Interviewer: The target is a methyl-accepting chemotaxis protein from Nostocales: MKRVQIEQENSEAKTGKLLQYLSENYQKAMTDATEFLKNTSNFLDISLEAVNKEINDLKTSGGATVESSHEAIQDGLVELRSLLTEIQG

The starting design is a 93-residue minibinder: SREALRKLSLKIRFLATGVKVFLLMIGADESAIEEMEEIKKAAKGSDDPKELEALEKKLVAKAKKYLKEAESSDTPPENVAFLAQIIDMHEFL

Structure prediction before any mutation:
């Protein structure tokens, strides 16, 4: 039980670090529209990879209690990436 | 024009999806998440510019309300920043 709580807290901390990265890129992107689009796209790619790794780690460690929530977030990030690409296309 | 309607529909779906991700991150009620899904479906299925404009206005108001609530609560700053970024991106697009 304590290990599952620690794993859940670690997963939330990794998510928080990804969102902090987005905030930092937001400041840079406001100075250049082309760079803003590129940085947002990179952020979504990096966020998706991190969430995928968290999901895979949960599958191998048996952390099913957080897995469904992370999968929904993963699906949403994939969709944001796809929509951004379609808007630019 | 048809291209302008397509882009408006995509922008609405982008913002609704971003708000949904934010709501999932903070553990919001399923009804709020379902509302975002319903907005996405309505935007995808509409060919009416007035309907899409009304839907966008409603969605933007909801997103800004969520941001204001998150800023005045104990919502983690990272989650607040994510929602702010999504709203700004929607306006940029």
């Amino acid at each position: 039980m304590k290990r599952v709580q620690i794993e859940q807290e670690n997963s939330e901390a990794k998510t928080g670090k990804l969102l902090q990265y987005l905030s930092e890129n937001y400041q840079k992107a406001m100075t250049d529209a082309t760079e803003f689009l590129k940085n947002t796209s990179n952020f979504l790619d990096i966020s998706l990879e991190a969430v995928n790794k968290e999901i895979n780690d949960l599958k191998t460690s048996g952390g099913a209690t957080v897995e469904s929530s992370h999968e929904a977030i993963q699906d949403g990030l994939v969709e944001l990436r796809s929509l951004l690409t379609e808007i630019q296309g | 024009s048809r291209e302008a309607l397509r882009k408006l529909s995509l922008k609405i779906r982008f913002l609704a999806t971003g708000v949904k991700v934010f709501l999932l991150m903070i553990g919001a009620d399923e009804s709020a998440i379902e509302e975002m899904e319903e907005i996405k479906k309505a935007a995808k299925g509409s060919d009416d510019p007035k309907e899409l404009e009304a839907l966008e206005k409603k969605l933007v108001a909801k997103a800004k309300k969520y941001l204001k609530e998150a800023e005045s609560s104990d919502t983690p700053p990272e989650n607040v920043a994510f929602l702010a970024q999504i709203i700004d991106m929607h306006e940029f697009l």

Where do they meet?

Designer: Binder helix 1 lies along the target helix spanning Ala72 to Ile87, where the binder's Lys40 also pairs with Glu79. Binder helix 4 reaches target residues including Leu19, Tyr26, Phe36, Thr40 and Phe43. These complexes are computed models, and every binding outcome is a prediction, not a measurement.

Interviewer: I'll name mutations in the binder, comparing each step with the baseline, the best design so far. Does predicted binding improve with lysine in place of Gly18 and arginine in place of Asn79?

Designer: Gly18 grazes the target's Leu80, and Asn79 rests on its Leu19. No, predicted binding declines. Lysine meets Leu80 and arginine adds a hydrogen bond to the target's Glu12 backbone, but the binder's Leu93 loses its hydrophobic contacts, which may outweigh those gains.

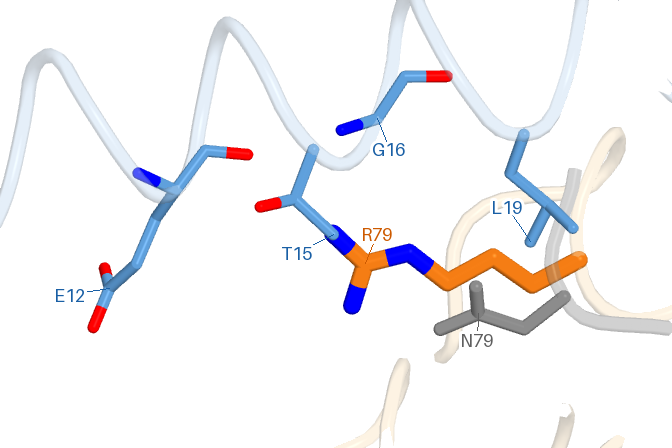
Arginine (orange) in place of Asn79 (gray), with target Glu12 and Leu19 (blue). Only one of the repeated predictions is pictured each time, with dashes for its possible hydrogen bonds; some don't hold up in repeat predictions, and the text doesn't count them.

Interviewer: Is it predicted to bind better or worse with tryptophan in place of Val21 and aspartate in place of Phe92?

Designer: Val21 faces target Gly76, while Phe92 covers Ala33, Phe36 and Leu37. Far worse, by prediction. No reliable pose emerges, so I can only suspect crowding from tryptophan, a charge against a hydrophobic patch, or both.

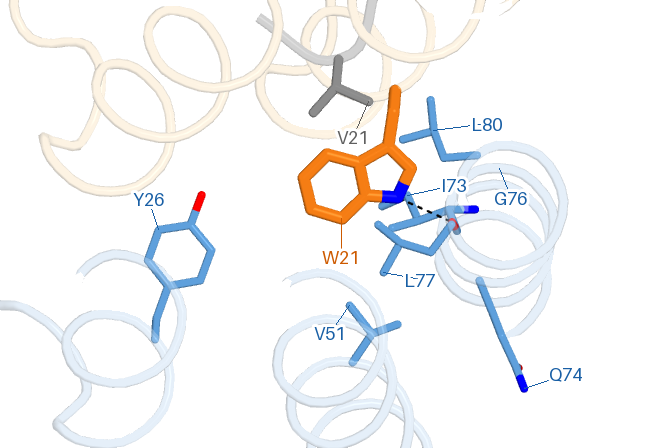
Tryptophan in place of Val21, with target Ile73, Gly76 and Leu77.

Interviewer: How is modelled binding affected by tyrosine in place of Phe82?

Designer: Phe82 touches target Leu19 and Phe43. Predicted binding isn't really affected, so the baseline stays. Tyrosine keeps only Leu19, and its hydroxyl seems tolerated without offering anything.

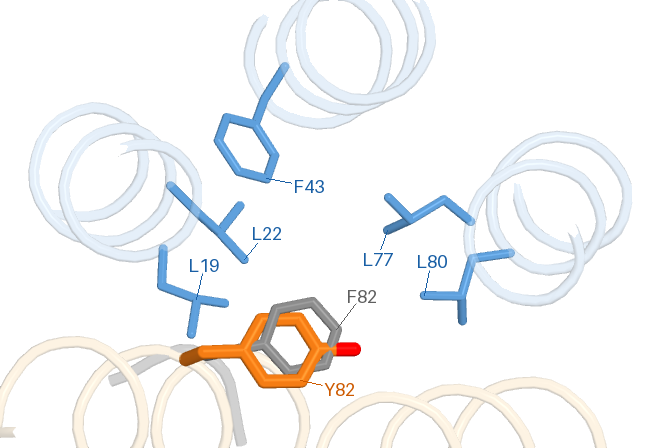
Tyrosine in place of Phe82, with target Leu19 and Phe43.

Interviewer: How would leucine in place of Asn79 and methionine in place of Gln85 change predicted engagement?

Designer: The originals touch target Leu19 and Tyr26, respectively. Modelled engagement is about unchanged, and neither mutation is kept. Methionine adds Thr40 and Phe43 while leucine makes no lasting contact, so gains and losses may cancel.

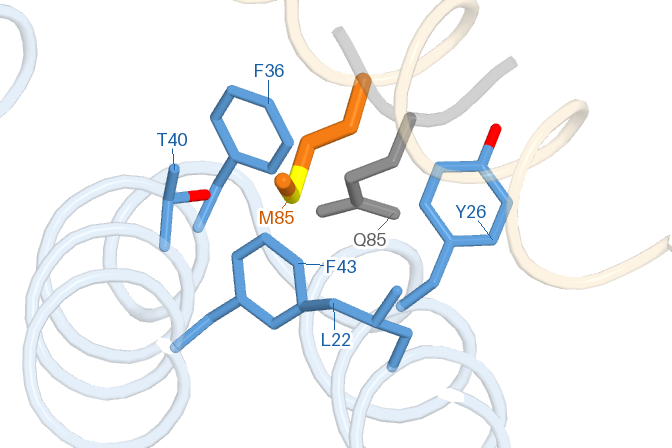
Methionine in place of Gln85, with target Tyr26, Thr40 and Phe43.

Interviewer: What happens to computed affinity with alanine in place of Met89?

Designer: Met89 lies against target Phe36 and Thr40. Predicted affinity rises, making this the baseline. Alanine touches only Thr40, and some contacts around target Leu19 go. However, the binder's Arg6 gains a salt bridge to Glu86, its Lys7 reaches Ile87, and its Phe14 reaches Leu84. Removing bulk probably lets the helices settle better against the target.

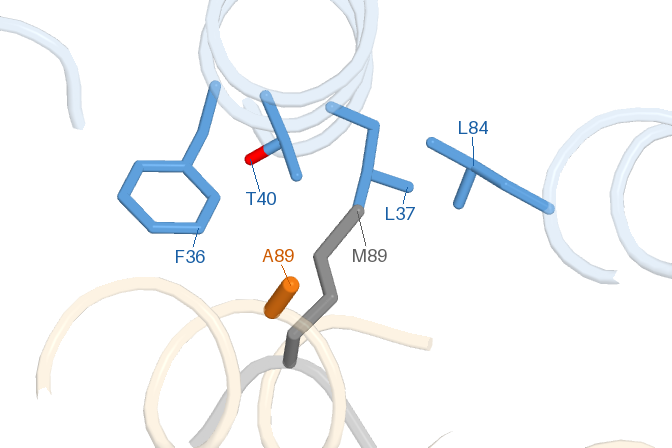
Alanine in place of Met89, with target Phe36 and Thr40.

Interviewer: Against that baseline, does modelled binding improve with tyrosine in place of Thr17 and tryptophan in place of both Phe82 and Leu93?

Designer: On the target, Thr17 touches Gly76, Glu79 and Leu80; Phe82 now touches Phe43, Leu77 and Leu80; and Leu93 touches Leu37, Leu84 and Ile87. No, predicted binding declines sharply. The larger rings keep those partners, but the binder shifts and helix 1 loses its recent gains, suggesting too much bulk overall.

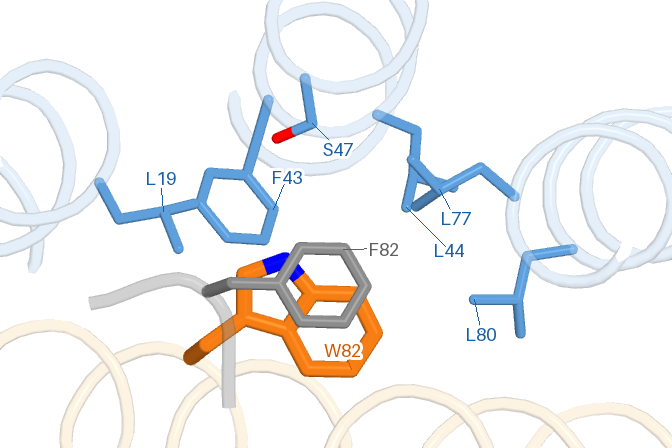
Tryptophan in place of Phe82, with target Leu19, Phe43, Leu77 and Leu80.

Interviewer: Is the prediction better or worse with threonine in place of Lys40, aspartate in place of Gln85 and leucine in place of Ile86?

Designer: Lys40 pairs with target Glu79, and Ile86 touches Leu80. Gln85 now contacts Phe36 and Phe43 and hydrogen-bonds to Thr40. Worse, the prediction says. The pose moves, the salt bridge and hydrogen bond vanish, and leucine only skims the target. Any of these could contribute.

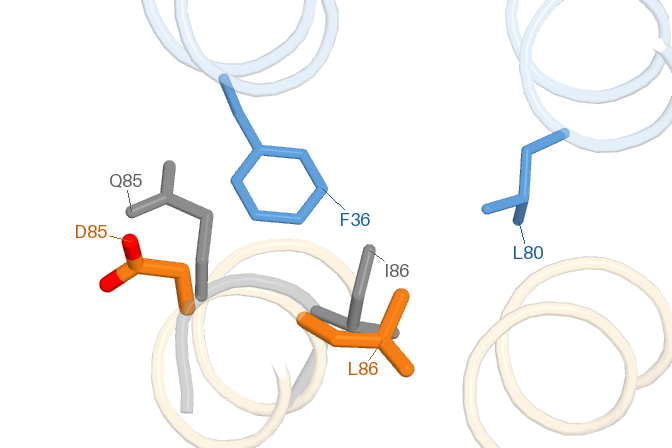
Aspartate in place of Gln85 and leucine in place of Ile86, with target Phe36 and Leu80 and the old binder overlaid on the new pose.

Interviewer: How is computed binding affected by leucine in place of Lys11?

Designer: Lys11 only brushes target Ile87. The predicted effect is negative. Leucine settles against Ile87 while the binder's Lys7 loses it, a trade that doesn't clearly explain the decline.

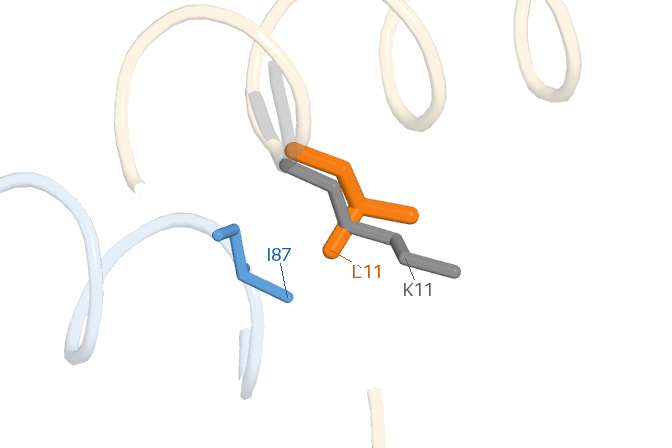
Leucine in place of Lys11, with target Ile87.

Interviewer: How would alanine in place of Thr17 change predicted engagement?

Designer: Thr17 sits against target Gly76, Glu79 and Leu80. The mutation weakens modelled engagement. Alanine keeps the latter two but loses Gly76. Glycine has no side chain, and threonine plausibly fills the resulting hollow better.

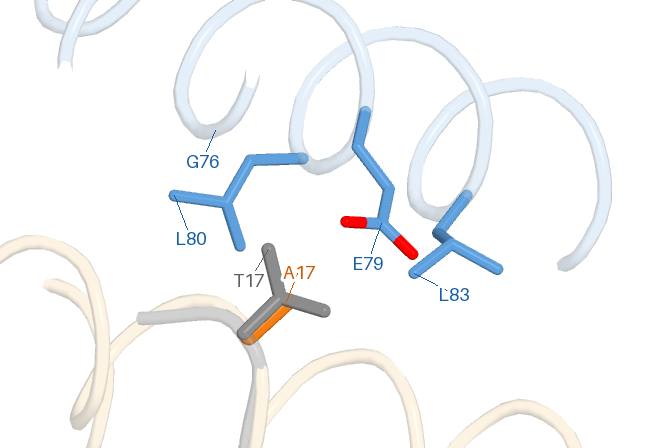
Alanine in place of Thr17, with target Gly76, Glu79 and Leu80.

Interviewer: What happens to expected affinity with alanine in place of Thr17 plus methionine in place of Ala89?

Designer: Thr17 has those same three partners, and Ala89 touches target Thr40. Computed affinity falls. Methionine adds Phe36 and Leu37, yet the Gly76 contact goes, as do the helix 1 contacts that arrived with Ala89. That fits the earlier single mutations at both positions.

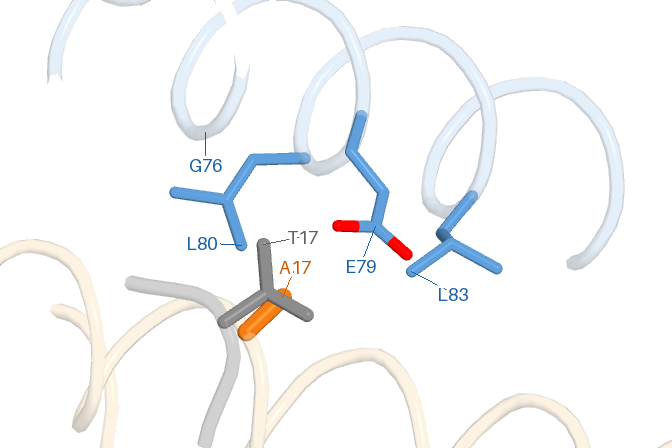
Alanine in place of Thr17, with target Gly76, Glu79, Leu80 and Leu83.

Interviewer: Does modelled binding improve with leucine in place of Lys40, glutamate in place of Gln85 and phenylalanine in place of Ala89?

Designer: Lys40 bridges to target Glu79, Gln85 contacts Phe36, Thr40 and Phe43, and Ala89 shares Thr40. No, predicted binding declines. Phenylalanine reaches more of the target, but the binder shifts, the salt bridge disappears and glutamate scarcely reaches Phe43. Crowding and lost polar contacts are both plausible causes.

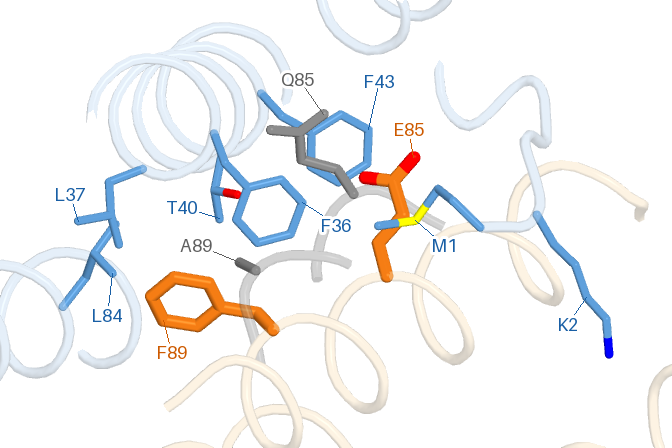
Glutamate in place of Gln85 and phenylalanine in place of Ala89, with target Phe36, Thr40 and Phe43.

Interviewer: Is it expected to bind better or worse with asparagine in place of Phe14?

Designer: Phe14 spans the target's Leu80, Leu83 and Leu84. Worse, according to the prediction. Asparagine touches Ile87 but keeps only Leu83 of the three. A small polar amide is probably a poor cover for that leucine cluster.

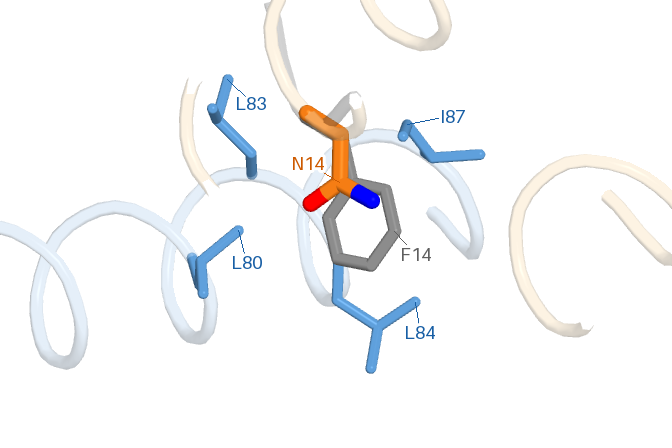
Asparagine in place of Phe14, with target Leu80, Leu83, Leu84 and Ile87.

Interviewer: How is modelled binding affected by phenylalanine in place of Leu10 and leucine in place of Phe14?

Designer: Leu10 touches target Glu86 and Ile87, beside Phe14 on the leucine cluster. The predicted effect is strongly negative. Both replacements keep their partners, but the binder's Lys7, Ala89 and Leu93 each lose a contact. Shape seems to matter beyond hydrophobicity, though neither mutation can be singled out.

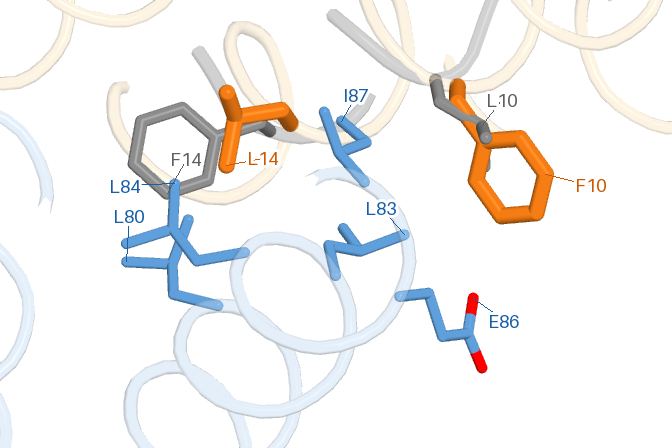
Phenylalanine in place of Leu10 and leucine in place of Phe14, with target Leu80, Leu83, Leu84, Glu86 and Ile87.

Interviewer: How would predicted engagement change with alanine in place of Thr17, lysine in place of Ala84 and asparagine in place of Asp88?

Designer: Thr17 covers the target's Gly76 area, Ala84 has no stable partner, and Asp88 touches Phe36. Modelled engagement weakens. Lysine finds no partner either, and asparagine keeps Phe36. Alanine again loses Gly76, which may be explanation enough.

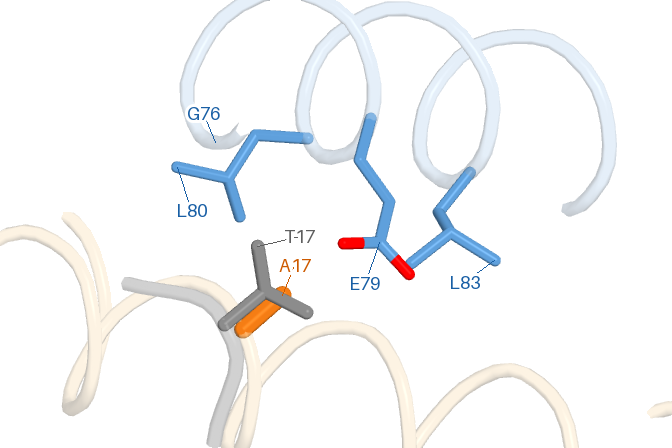
Alanine in place of Thr17, with target Gly76, Glu79 and Leu80.

Interviewer: What happens to computed affinity with isoleucine in place of Gln85 and serine in place of Ala89?

Designer: Both originals touch target Thr40, with Gln85 supplying a hydrogen bond and also meeting Phe36 and Phe43. Predicted affinity rises, and both mutations join the baseline. Isoleucine lies against Tyr26, Thr40 and Phe43, while serine takes over the hydrogen bond. They may divide the work, with a hydrophobic side chain for the rings and a small hydroxyl for the threonine.

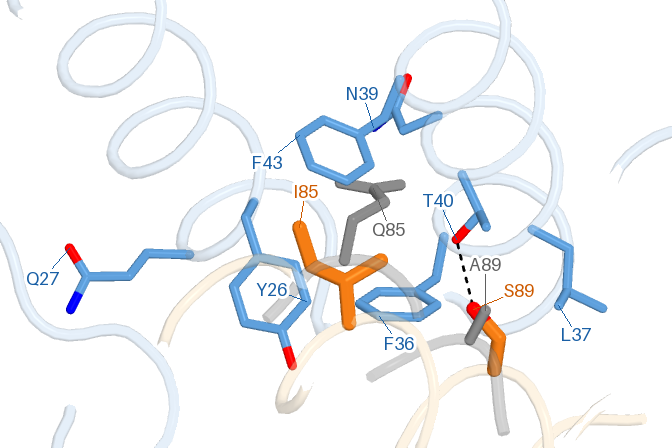
Isoleucine in place of Gln85 and serine in place of Ala89, with target Tyr26, Thr40 and Phe43.

Interviewer: Is the prediction better or worse with glutamate in place of Ala81, arginine in place of Asp88 and leucine in place of Phe92?

Designer: Ala81 has no lasting contact, Asp88 touches target Phe36, and Phe92 covers Met30, Ala33, Phe36 and Leu37. Better, by prediction, so all three are kept. Glutamate stays free of the target, arginine retains Phe36, and leucine holds the patch except Met30. The binder's Phe14 also gains Ile87. Leucine may fit more easily, or arginine may suit the aromatic ring better, but their effects aren't separated.

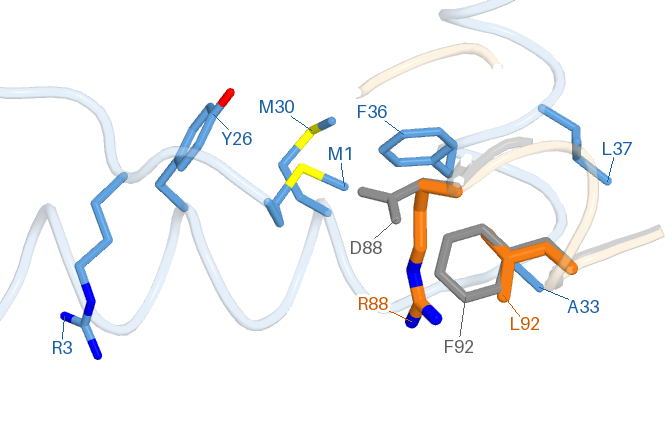
Leucine in place of Phe92 and arginine in place of Asp88, with target Ala33, Phe36 and Leu37.

Interviewer: Which design is best overall?

Designer: That one, carrying Glu81, Ile85, Arg88, Ser89 and Leu92. Its interface is confidently modelled, and it is predicted to bind far better than the start: SREALRKLSLKIRFLATGVKVFLLMIGADESAIEEMEEIKKAAKGSDDPKELEALEKKLVAKAKKYLKEAESSDTPPENVEFLAIIIRSHELL

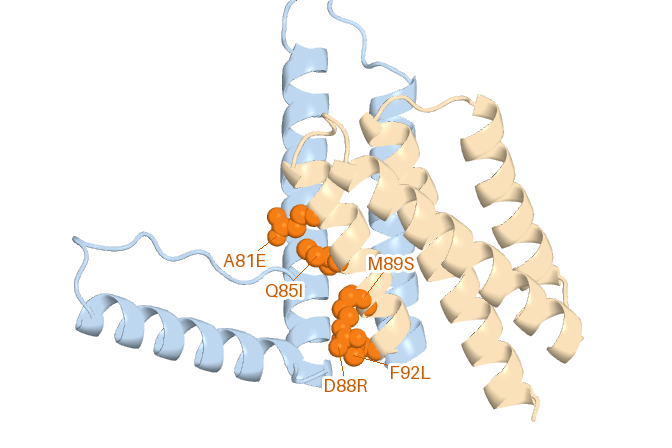
The final complex, with the target pale blue, the binder pale orange and side chains differing from the start as orange spheres.

Interviewer: So what does this target want from a binder?

Designer: The predictions favor a closely fitted hydrophobic face with a few polar anchors. On binder helix 1, that means aromatic Phe14 over the target's leucine cluster, Leu10 beside its Ile87, and medium-sized Thr17 opposite its Gly76. The binder's Arg6 and Lys40 supply positive charges for target Glu86 and Glu79.

On binder helix 4, they favor a small residue at 89, with serine bonding to target Thr40 when paired with hydrophobic Ile85. Binder position 82 accepts phenylalanine or tyrosine, while Leu92 and Leu93 cover the target's hydrophobic surface around Leu37.

They disfavor shrinking binder position 17 to alanine, asparagine at 14 and leucine at 11. With less certainty, since the mutations come in groups, they also disfavor acids at 85 or 92 and larger aromatic residues at 10, 17, 21, 82, 89 or 93. Above all, they favor side chains that let both helices sit well, because extra contacts at one position can cost contacts elsewhere.